The target is a single-stranded DNA-binding protein from a bacterium of the Mycoplasmatota, a kind of protein that holds and protects exposed single strands of DNA. The sequence used here may be only one domain of it.

Target sequence: MNKVFLIGRLTDDPRFNQISDKLCVARVNLAVEREKTTTPQTDYLSLVCWNNTANFISKYVPKGTLIAVEGWITTGSYVKANNQTVYTTDITVDNIKILEPRSVIEQRMQKAGREYTQSFKNTNIDPNPSFKKDYDNNVTADSLAKEYENEFDNIDINDDDLK

The site on the target is mostly the face of a β-sheet, with some loop residues at its edge. It mixes several chemistries: greasy and aromatic side chains (I19, L23, V48, W50, Y78, V79), positive charges (R15, R27, K80), and a loop stretch that includes D126 and P129.

The binder is a small protein of 93 residues.

Starting binder sequence: DDKDMEEAFERFFELVSKAVKDGDFTKKDLDQLIEFAKKHGLLSDPTALERFEKPKKNSSSSEELFDVLLELILNVVNQYDDFRERRRRAEKQ

The two are predicted to dock like this:
């Protein structure tokens, strides 16, 4: 059995690569605080998202967002240009849930001089010219965003009423 | 040079797109992608190559092949990130 459950904040905008019409990947570190230590310690865990999850995190989950992650641990390696082998331990994400209201995300983005109305302009999208337009028009990511917005609006109705 | 490497990465992703477009991804398609990556220096770690080339004991075909493809893609994407980061740092200096 290989399963992991995490709650944490993104350290940066997700790095997105469109590989084909039907295949994409997003990568980002998740900052997770250790609960069982007497001193503050944060672990930085590498998330890998594929396809629908990649489109969702890359379009709707900017730097600093608090999320819950369900996934499993995968390992790998690659060789840097200086011939160093880098061994990786990644969390392959099965499910993501945003754990803070859209208003909190919007306020944080405003303080950073960035917009967030229904999505954000991701600064870490790879400029592969053959696939750039497909990212902007991905229907599956938009469908997940609509479901999130309906759930999010229902949760946040009282927040708007209290103003 | 850097332009040759940029073209090799772009061609690799184009080849992946062609290999998966029709839904008939095969071991031959996977082997061709691996050989392209090796030839152009997109996949140079011999230890990682065993993960991409080893058949599974149960010989499960399409699901195992696709899992190997995803691992290969992630390896190449990580190397592409390293390549682009080196170019950015060189341009700043």
């Amino acid at each position: 059995m290989n399963k992991v459950f995490l709650i944490g904040r993104l350290t940066d905008d997700p790095r997105f690569n469109q590989i084909s019409d039907k295949l994409c990947v997003a990568r980002v570190n998740l900052a997770v605080e250790r609960e069982k230590t007497t001193t503050p310690q944060t672990d930085y865990l590498s998330l890998v998202c594929w396809n629908n999850t990649a489109n969702f995190i890359s379009k709707y989950v900017p730097k600093g967002t608090l999320i819950a992650v369900e996934g499993w641990i995968t390992t790998g390696s690659y060789v840097k240009a200086n011939n160093q082998t880098v061994y990786t331990t990644d969390i392959t994400v099965d499910n993501i849930k945003i754990l803070e209201p859209r208003s909190v995300i919007e306020q944080r983005m405003q303080k950073a001089g960035r917009e967030y109305t229904q999505s954000f302009k991701n600064t870490n999208i790879d400029p592969n010219p053959s696939f750039k337009k497909d990212y902007d028009n991905n229907v599956t990511a938009d469908s997940l965003a609509k479901e999130y917005e309906n759930e999010f609006d229902n949760i946040d109705i009282n927040d708007d009423d209290l103003k | 040079d850097d332009k040759d490497m940029e073209e090799a990465f772009e061609r690799f992703f184009e080849l992946v797109s062609k290999a998966v477009k029709d839904g008939d991804f095969t071991k031959k398609d996977l082997d061709q992608l691996i050989e392209f990556a090796k030839k152009h220096g997109l996949l140079s770690d011999p230890t990682a190559l065993e993960r991409f080339e080893k058949p599974k004991k149960n010989s499960s075909s399409s699901e195992e092949l696709f899992d190997v493809l995803l691992e290969l893609i992630l390896n190449v994407v990580n190397q592409y990130d390293d390549f682009r980061e080196r170019r950015r740092r060189a341009e700043k200096q």

Two of its helices do most of the touching. On helix 1, F13 and V16 rest on the target's I19. On helix 4, L70, I73 and L74 cover the target's W50, N75 and N78 reach polar groups, and D81, D82 and R84 meet charged residues. Between these helices, D45 sits in a loop and hydrogen-bonds to the target's S77.

Every structure and every outcome below is computed; nothing here has been measured at the bench. Each trial changes the parent sequence, meaning the best design so far, and a mutation is kept only if the predicted result improves.

For the D82H variant, which way is binding to the target predicted to move? Downward, and by a large margin, so the parent sequence stays as it is. Binder residue D82, on helix 4, lies against the target's K80 and hydrogen-bonds through its side chain to the backbone of A81. With histidine there, the model no longer places the side chain reliably. A likely reason is charge: aspartate is negative and suits a lysine neighbor, while histidine is usually neutral or positive.

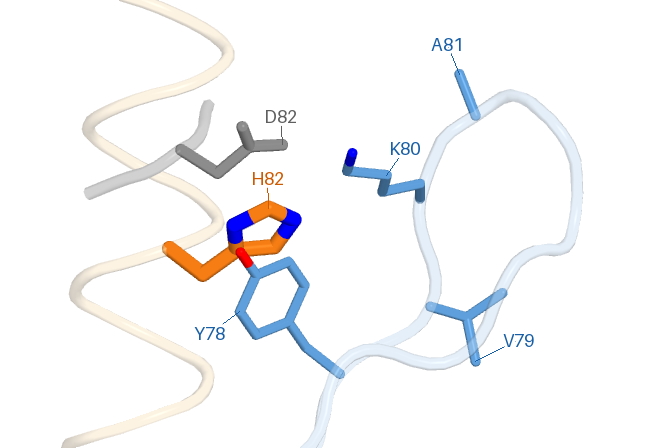
D82H on the binder, with the old side chain in gray, the new one in orange and the target's Y78, V79, K80 and A81 in blue. Only one of the repeated predictions is pictured each time, with dashes for its possible hydrogen bonds; a bond that most other predictions lack is treated as absent in the text.

What does D82M do to the binder's predicted affinity for the target? It lowers it, plainly, and the parent sequence is unchanged. The same two contacts, to the target's K80 and the backbone of A81, are at stake, and methionine too is left without a dependable position. Methionine has no charge to offer K80, which probably counts against it. The contacts do not show why it falls less far than histidine.

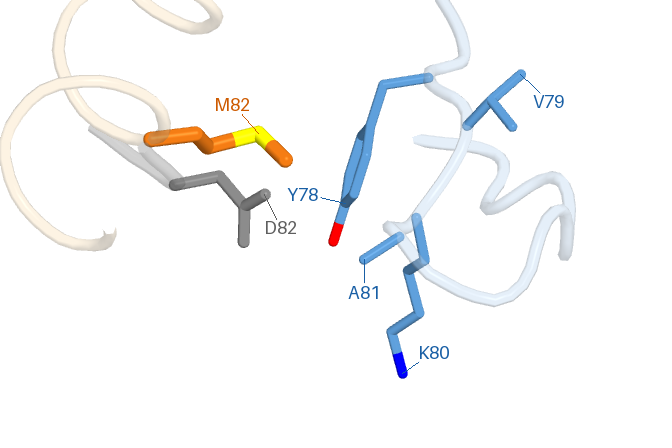
D82M on the binder, beside the target's Y78, V79, K80 and A81.

If L70H went into the binder, would the modelled complex be more or less stable? More stable, plainly so, and H70 becomes part of the parent sequence. L70, on helix 4, touches the target's L23 and W50. Histidine gives up L23 but keeps W50. Perhaps an aromatic ring that is also polar suits the tryptophan well, though a gain alongside a lost contact is not fully explained.

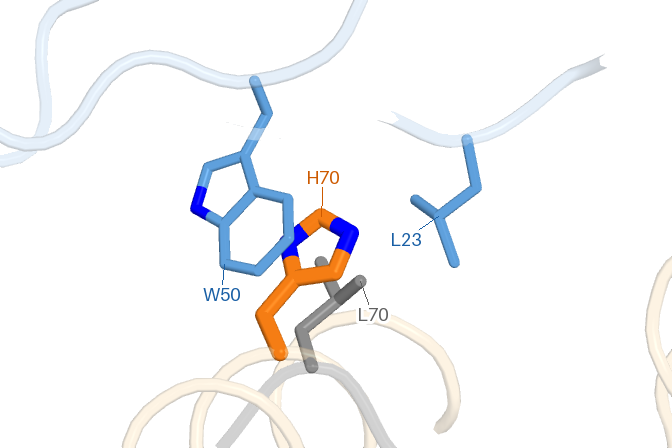
L70H on the binder, facing the target's L23 and W50.

Does combining R51Q, N75P and N78D make the predicted association less stable? Yes, much less stable, and the parent sequence stands. R51, on helix 3, only grazes the target around G76. On helix 4, N75 hydrogen-bonds to the backbone of S77 and rests on Y78, while N78 hydrogen-bonds to R27 and also touches Y78. None of the three replacements settles into a trustworthy position. Proline tends to disrupt a helix, so N75P is a natural suspect, but the mutations come together and the blame cannot be divided.

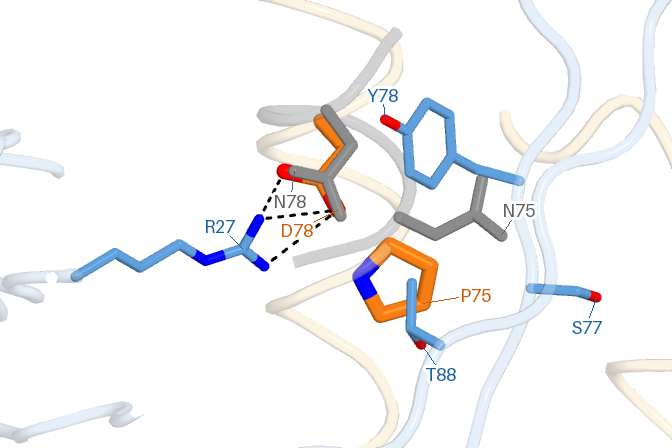
N75P and N78D on the binder, near the target's R27, S77, Y78 and T88.

For the variant carrying D45E, D81P and R86K, which way is binding expected to go? Sharply downward; nothing is carried forward. In the parent sequence, D45 hydrogen-bonds to the target's S77 and lies on V79, D81 forms salt bridges with R15 and R27, and R86 covers A81. After the change, no replacement has a clear place on the target. D81P removes a negative charge facing two arginines and also puts proline in a helix, so it may well contribute, but this trial does not isolate it.

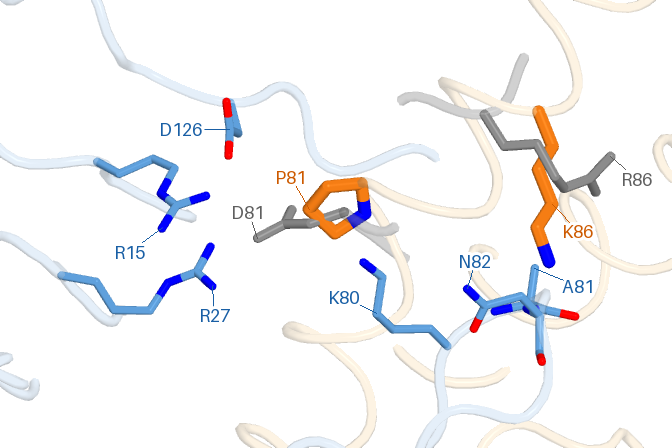
D81P and R86K on the binder, laid onto the earlier design's pose, with the target's R15, R27, K80, A81, N82 and D126.

What do E10I, E14G and Y80F together do to the binder's predicted affinity? They lower it greatly, and the parent sequence remains. E10 on helix 1 and Y80 on helix 4 both rest on the target's P129, and E14 lies against S130. In the new model, I10 and G14 make only slight contact, partly with the distant Y148, and F80 has no lasting contact at all. The helix 1 end seems to lose its hold on the loop around P129. Glycine's flexibility in a helix may add to this, but no single mutation can be held responsible.

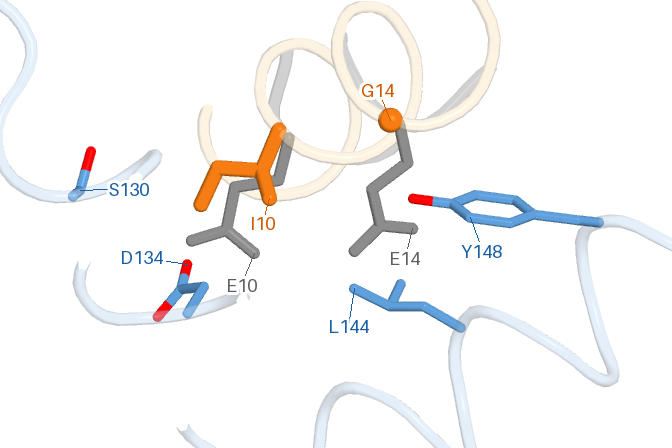
E10I and E14G on the binder, with the old binder laid onto the new pose, near the target's S130, D134, L144 and Y148.

If E14L, N78D and D81N went in together, would the modelled complex be more or less stable? Far less stable, so all three are dropped. E14 touches the target's S130, N78 hydrogen-bonds to R27, and D81 holds R15 and R27 through salt bridges while sitting uncomfortably close to the like-charged D126. The model finds no convincing placement for any of the new side chains. D81N gives up a charge that the arginines would favor, which may matter here, but its share is hidden by the other two.

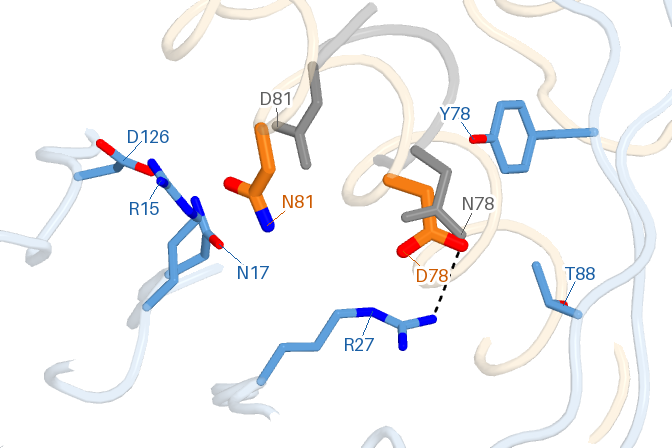
N78D and D81N on the binder, near the target's R15, N17, R27, Y78, T88 and D126.

Does L74R make the predicted association less stable? Yes, by a large margin, and the parent sequence keeps its leucine. L74, on helix 4, rests on the target's V48 and W50. Arginine has no reliable pose there. This is a single mutation, so the effect belongs to it: a long, charged side chain is probably a poor match for a greasy patch that leucine covers well.

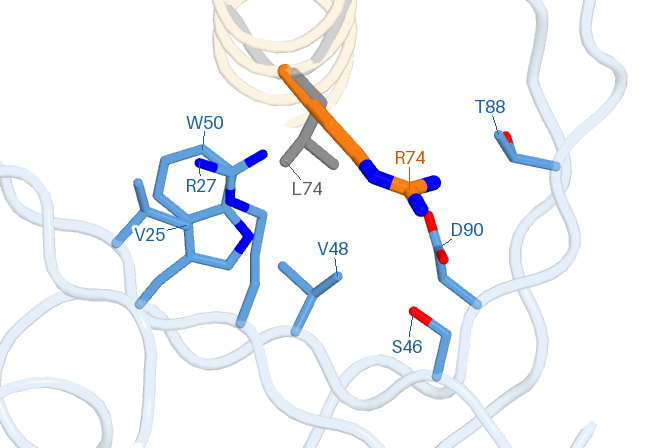
L74R on the binder, laid onto the earlier design's pose, with the target's V25, R27, S46, V48, W50, T88 and D90.

For the variant with E14D, V20A and D45W, which way is binding predicted to move? Downward, plainly, and none of the three is kept. D14 still touches the target's S130, and A20 keeps only a faint contact with S20. The clearest loss is at position 45, where the hydrogen bond to S77 disappears and tryptophan merely brushes V79. Trading a small polar side chain for a bulky, mostly greasy one may explain that loss, though not necessarily the whole result.

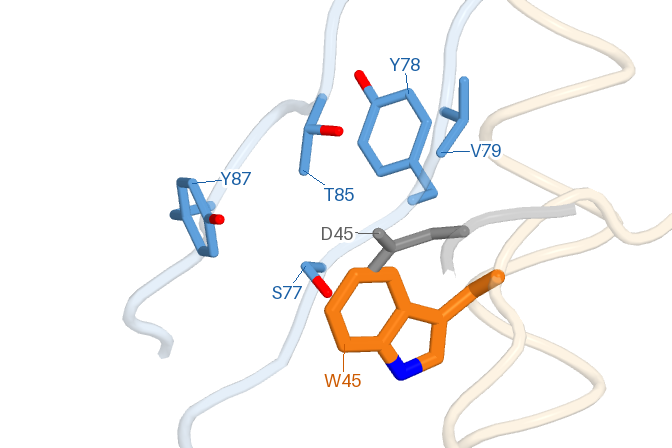
D45W on the binder, near the target's S77, Y78, V79, T85 and Y87.

What does N78Q do to the binder's predicted affinity? It lowers it, plainly, so N78 stays. Glutamine still lies on the target's Y78, but the hydrogen bond to R27 is gone, and nearby D82 no longer rests on K80. Glutamine carries the same polar group as asparagine on a longer chain, so the extra length is probably what fits less well.

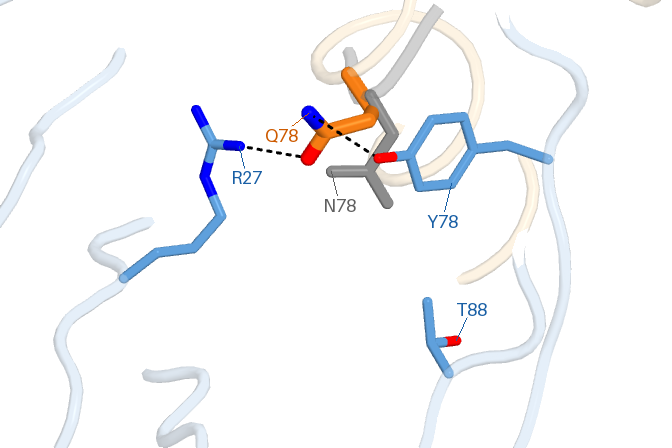
N78Q on the binder, with the target's R27, Y78 and T88.

If S44K and Q79M went into the binder, would the modelled complex be more or less stable? More stable, plainly, and both join the parent sequence. S44, in the loop, and Q79, on helix 4, each have only marginal contact with the target. Afterward K44 lies along V79 and M79 rests on Y78. Longer side chains, and a greasier one at 79, likely cover more surface. The trial cannot say which mutation matters more.

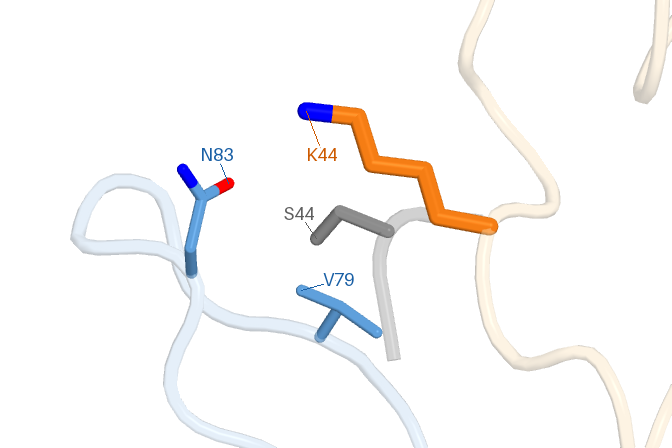
S44K on the binder, near the target's V79 and N83.

Does K21D make the predicted association less stable? No, it becomes plainly more stable, and D21 is kept. Binder residue K21, on helix 1, has no lasting contact. The new aspartate's side chain hydrogen-bonds to the target's S20 and to the backbone of the target's own D21 and K22, and its backbone also bonds to K22. Nearby, F13 gains N128 and V20 gains L23. A short acid probably suits this polar corner, even with the target's D21, a like charge, close by.

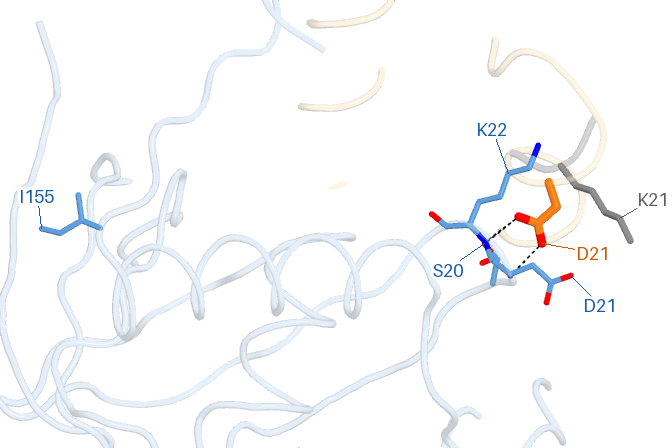
K21D on the binder, near the target's S20, D21, K22 and I155.

For the D81N variant, now on its own, which way is binding expected to go? Strongly downward, so D81 stays. Asparagine still touches the target's R15 and hydrogen-bonds to D126, but the salt bridges to R15 and R27 are lost. Asparagine is nearly the same size as aspartate but uncharged, so the missing negative charge is the likely cause. Easing the repulsion from D126 does not make up for it.

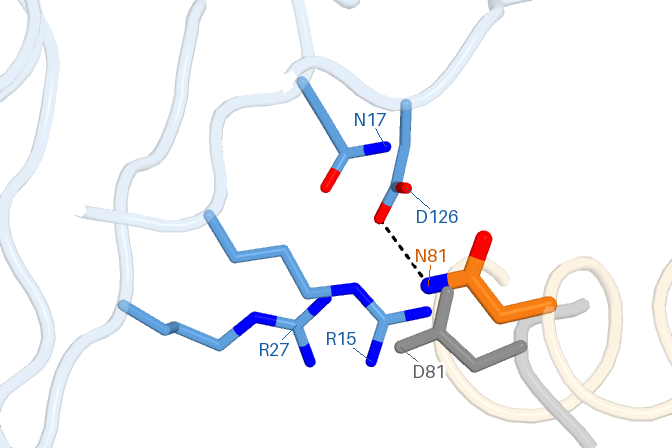
D81N on the binder, near the target's R15, N17, R27 and D126.

What do L15R, S17A and V77L together do to the binder's predicted affinity? They raise it, plainly, and all three are carried forward. Position 15 has no lasting contact before or after. A17 loses a hydrogen bond to the backbone of I19 but rests on S20, and L77 settles on R27, which valine only grazed. Meanwhile I73 lets go of I19 and L23, and N78 loses its hydrogen bond to R27. Leucine's greater reach may help, but the contacts move both ways and leave the gain only partly explained.

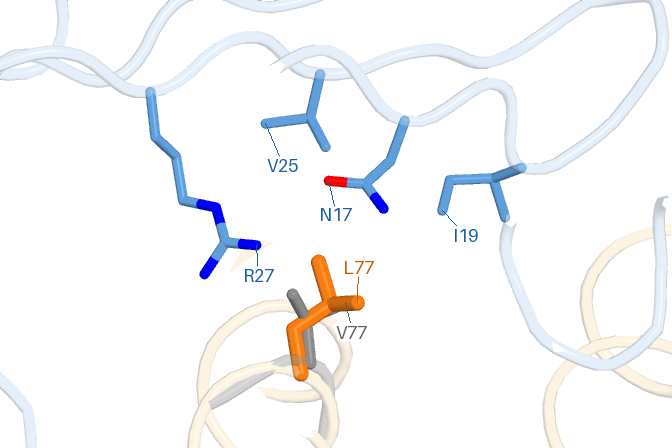
V77L on the binder, near the target's N17, I19, V25 and R27.

If F13A and Y80P went in, would the modelled complex be more or less stable? Far less stable, and both are discarded. F13, on helix 1, covers the target's I19, N128 and P129, and Y80, on helix 4, also rests on P129. Neither replacement is placed with confidence. Two large aromatic side chains are lost at once, which probably strips cover from this region, but their shares cannot be separated, and the proline may disturb the helix as well.

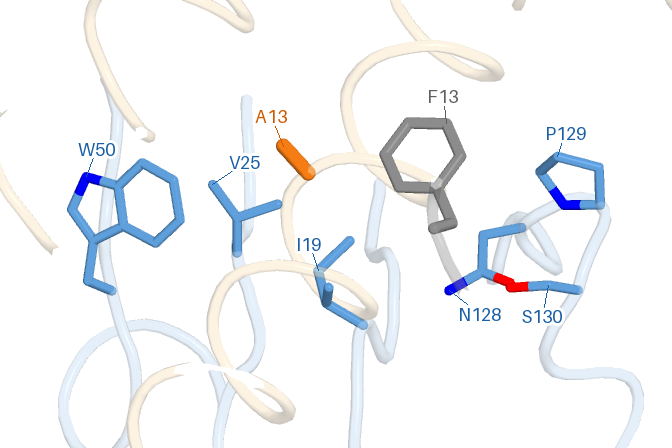
F13A on the binder, laid onto the earlier design's pose, with the target's I19, V25, W50, N128, P129 and S130.

Does E10F make the predicted association less stable? No, stability is about the same, and without a gain the parent sequence keeps E10. Both the glutamate and the phenylalanine lie against the target's P129 and S130. With the same neighbors touched either way, the similar result is unsurprising.

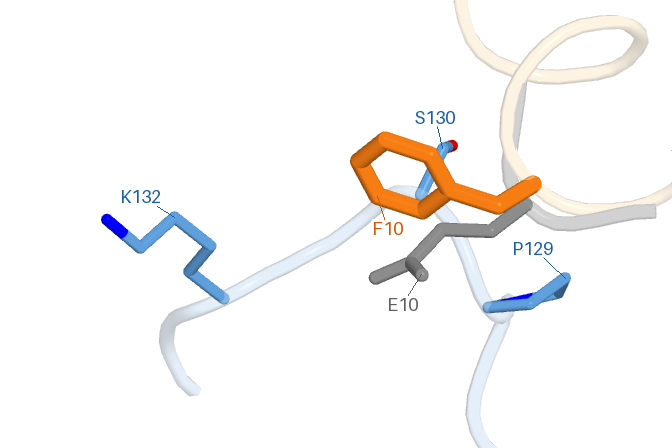
E10F on the binder, near the target's P129, S130 and K132.

The best design overall is therefore the parent sequence as it stood after L15R, S17A and V77L, which also carries L70H, S44K, Q79M and K21D. It is predicted to bind far better than the starting binder.

Final binder sequence: DDKDMEEAFERFFERVAKAVDDGDFTKKDLDQLIEFAKKHGLLKDPTALERFEKPKKNSSSSEELFDVLHELILNVLNMYDDFRERRRRAEKQ

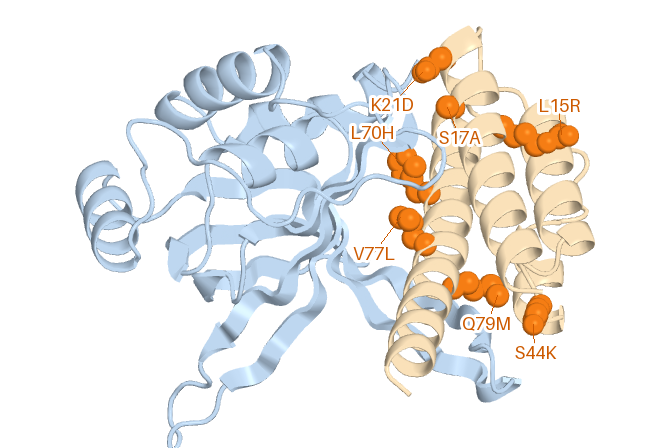
The whole final complex, with the target in pale blue, the binder in pale orange and the side chains that differ from the start shown as orange spheres.

What does this target want from a binder? The predictions favor a negative charge at position 81, facing the target's R15 and R27; losing just that charge is costly. They also favor aspartate at 82, by K80 and A81, over histidine or methionine. At 74 they favor a greasy side chain against V48 and W50, and argue against arginine. Histidine does better than leucine at 70, beside W50. Asparagine does better than glutamine at 78, although its hydrogen bond to R27 is absent from the final model, so that bond does not seem essential.

On helix 1, an aspartate at 21 suits the polar corner formed by S20, D21 and K22 of the target. Position 10 accepts either glutamate or phenylalanine.

Other lessons are softer, because the mutations came in groups. Lysine at 44, methionine at 79 and leucine at 77 belong to improved combinations. Large aromatics at 13 and 80, and aspartate at 45, look worth keeping. Proline in helix 4 is best avoided: each combination containing it does much worse, though never with proline alone. Whether any of these designs truly binds remains unknown until someone tests it.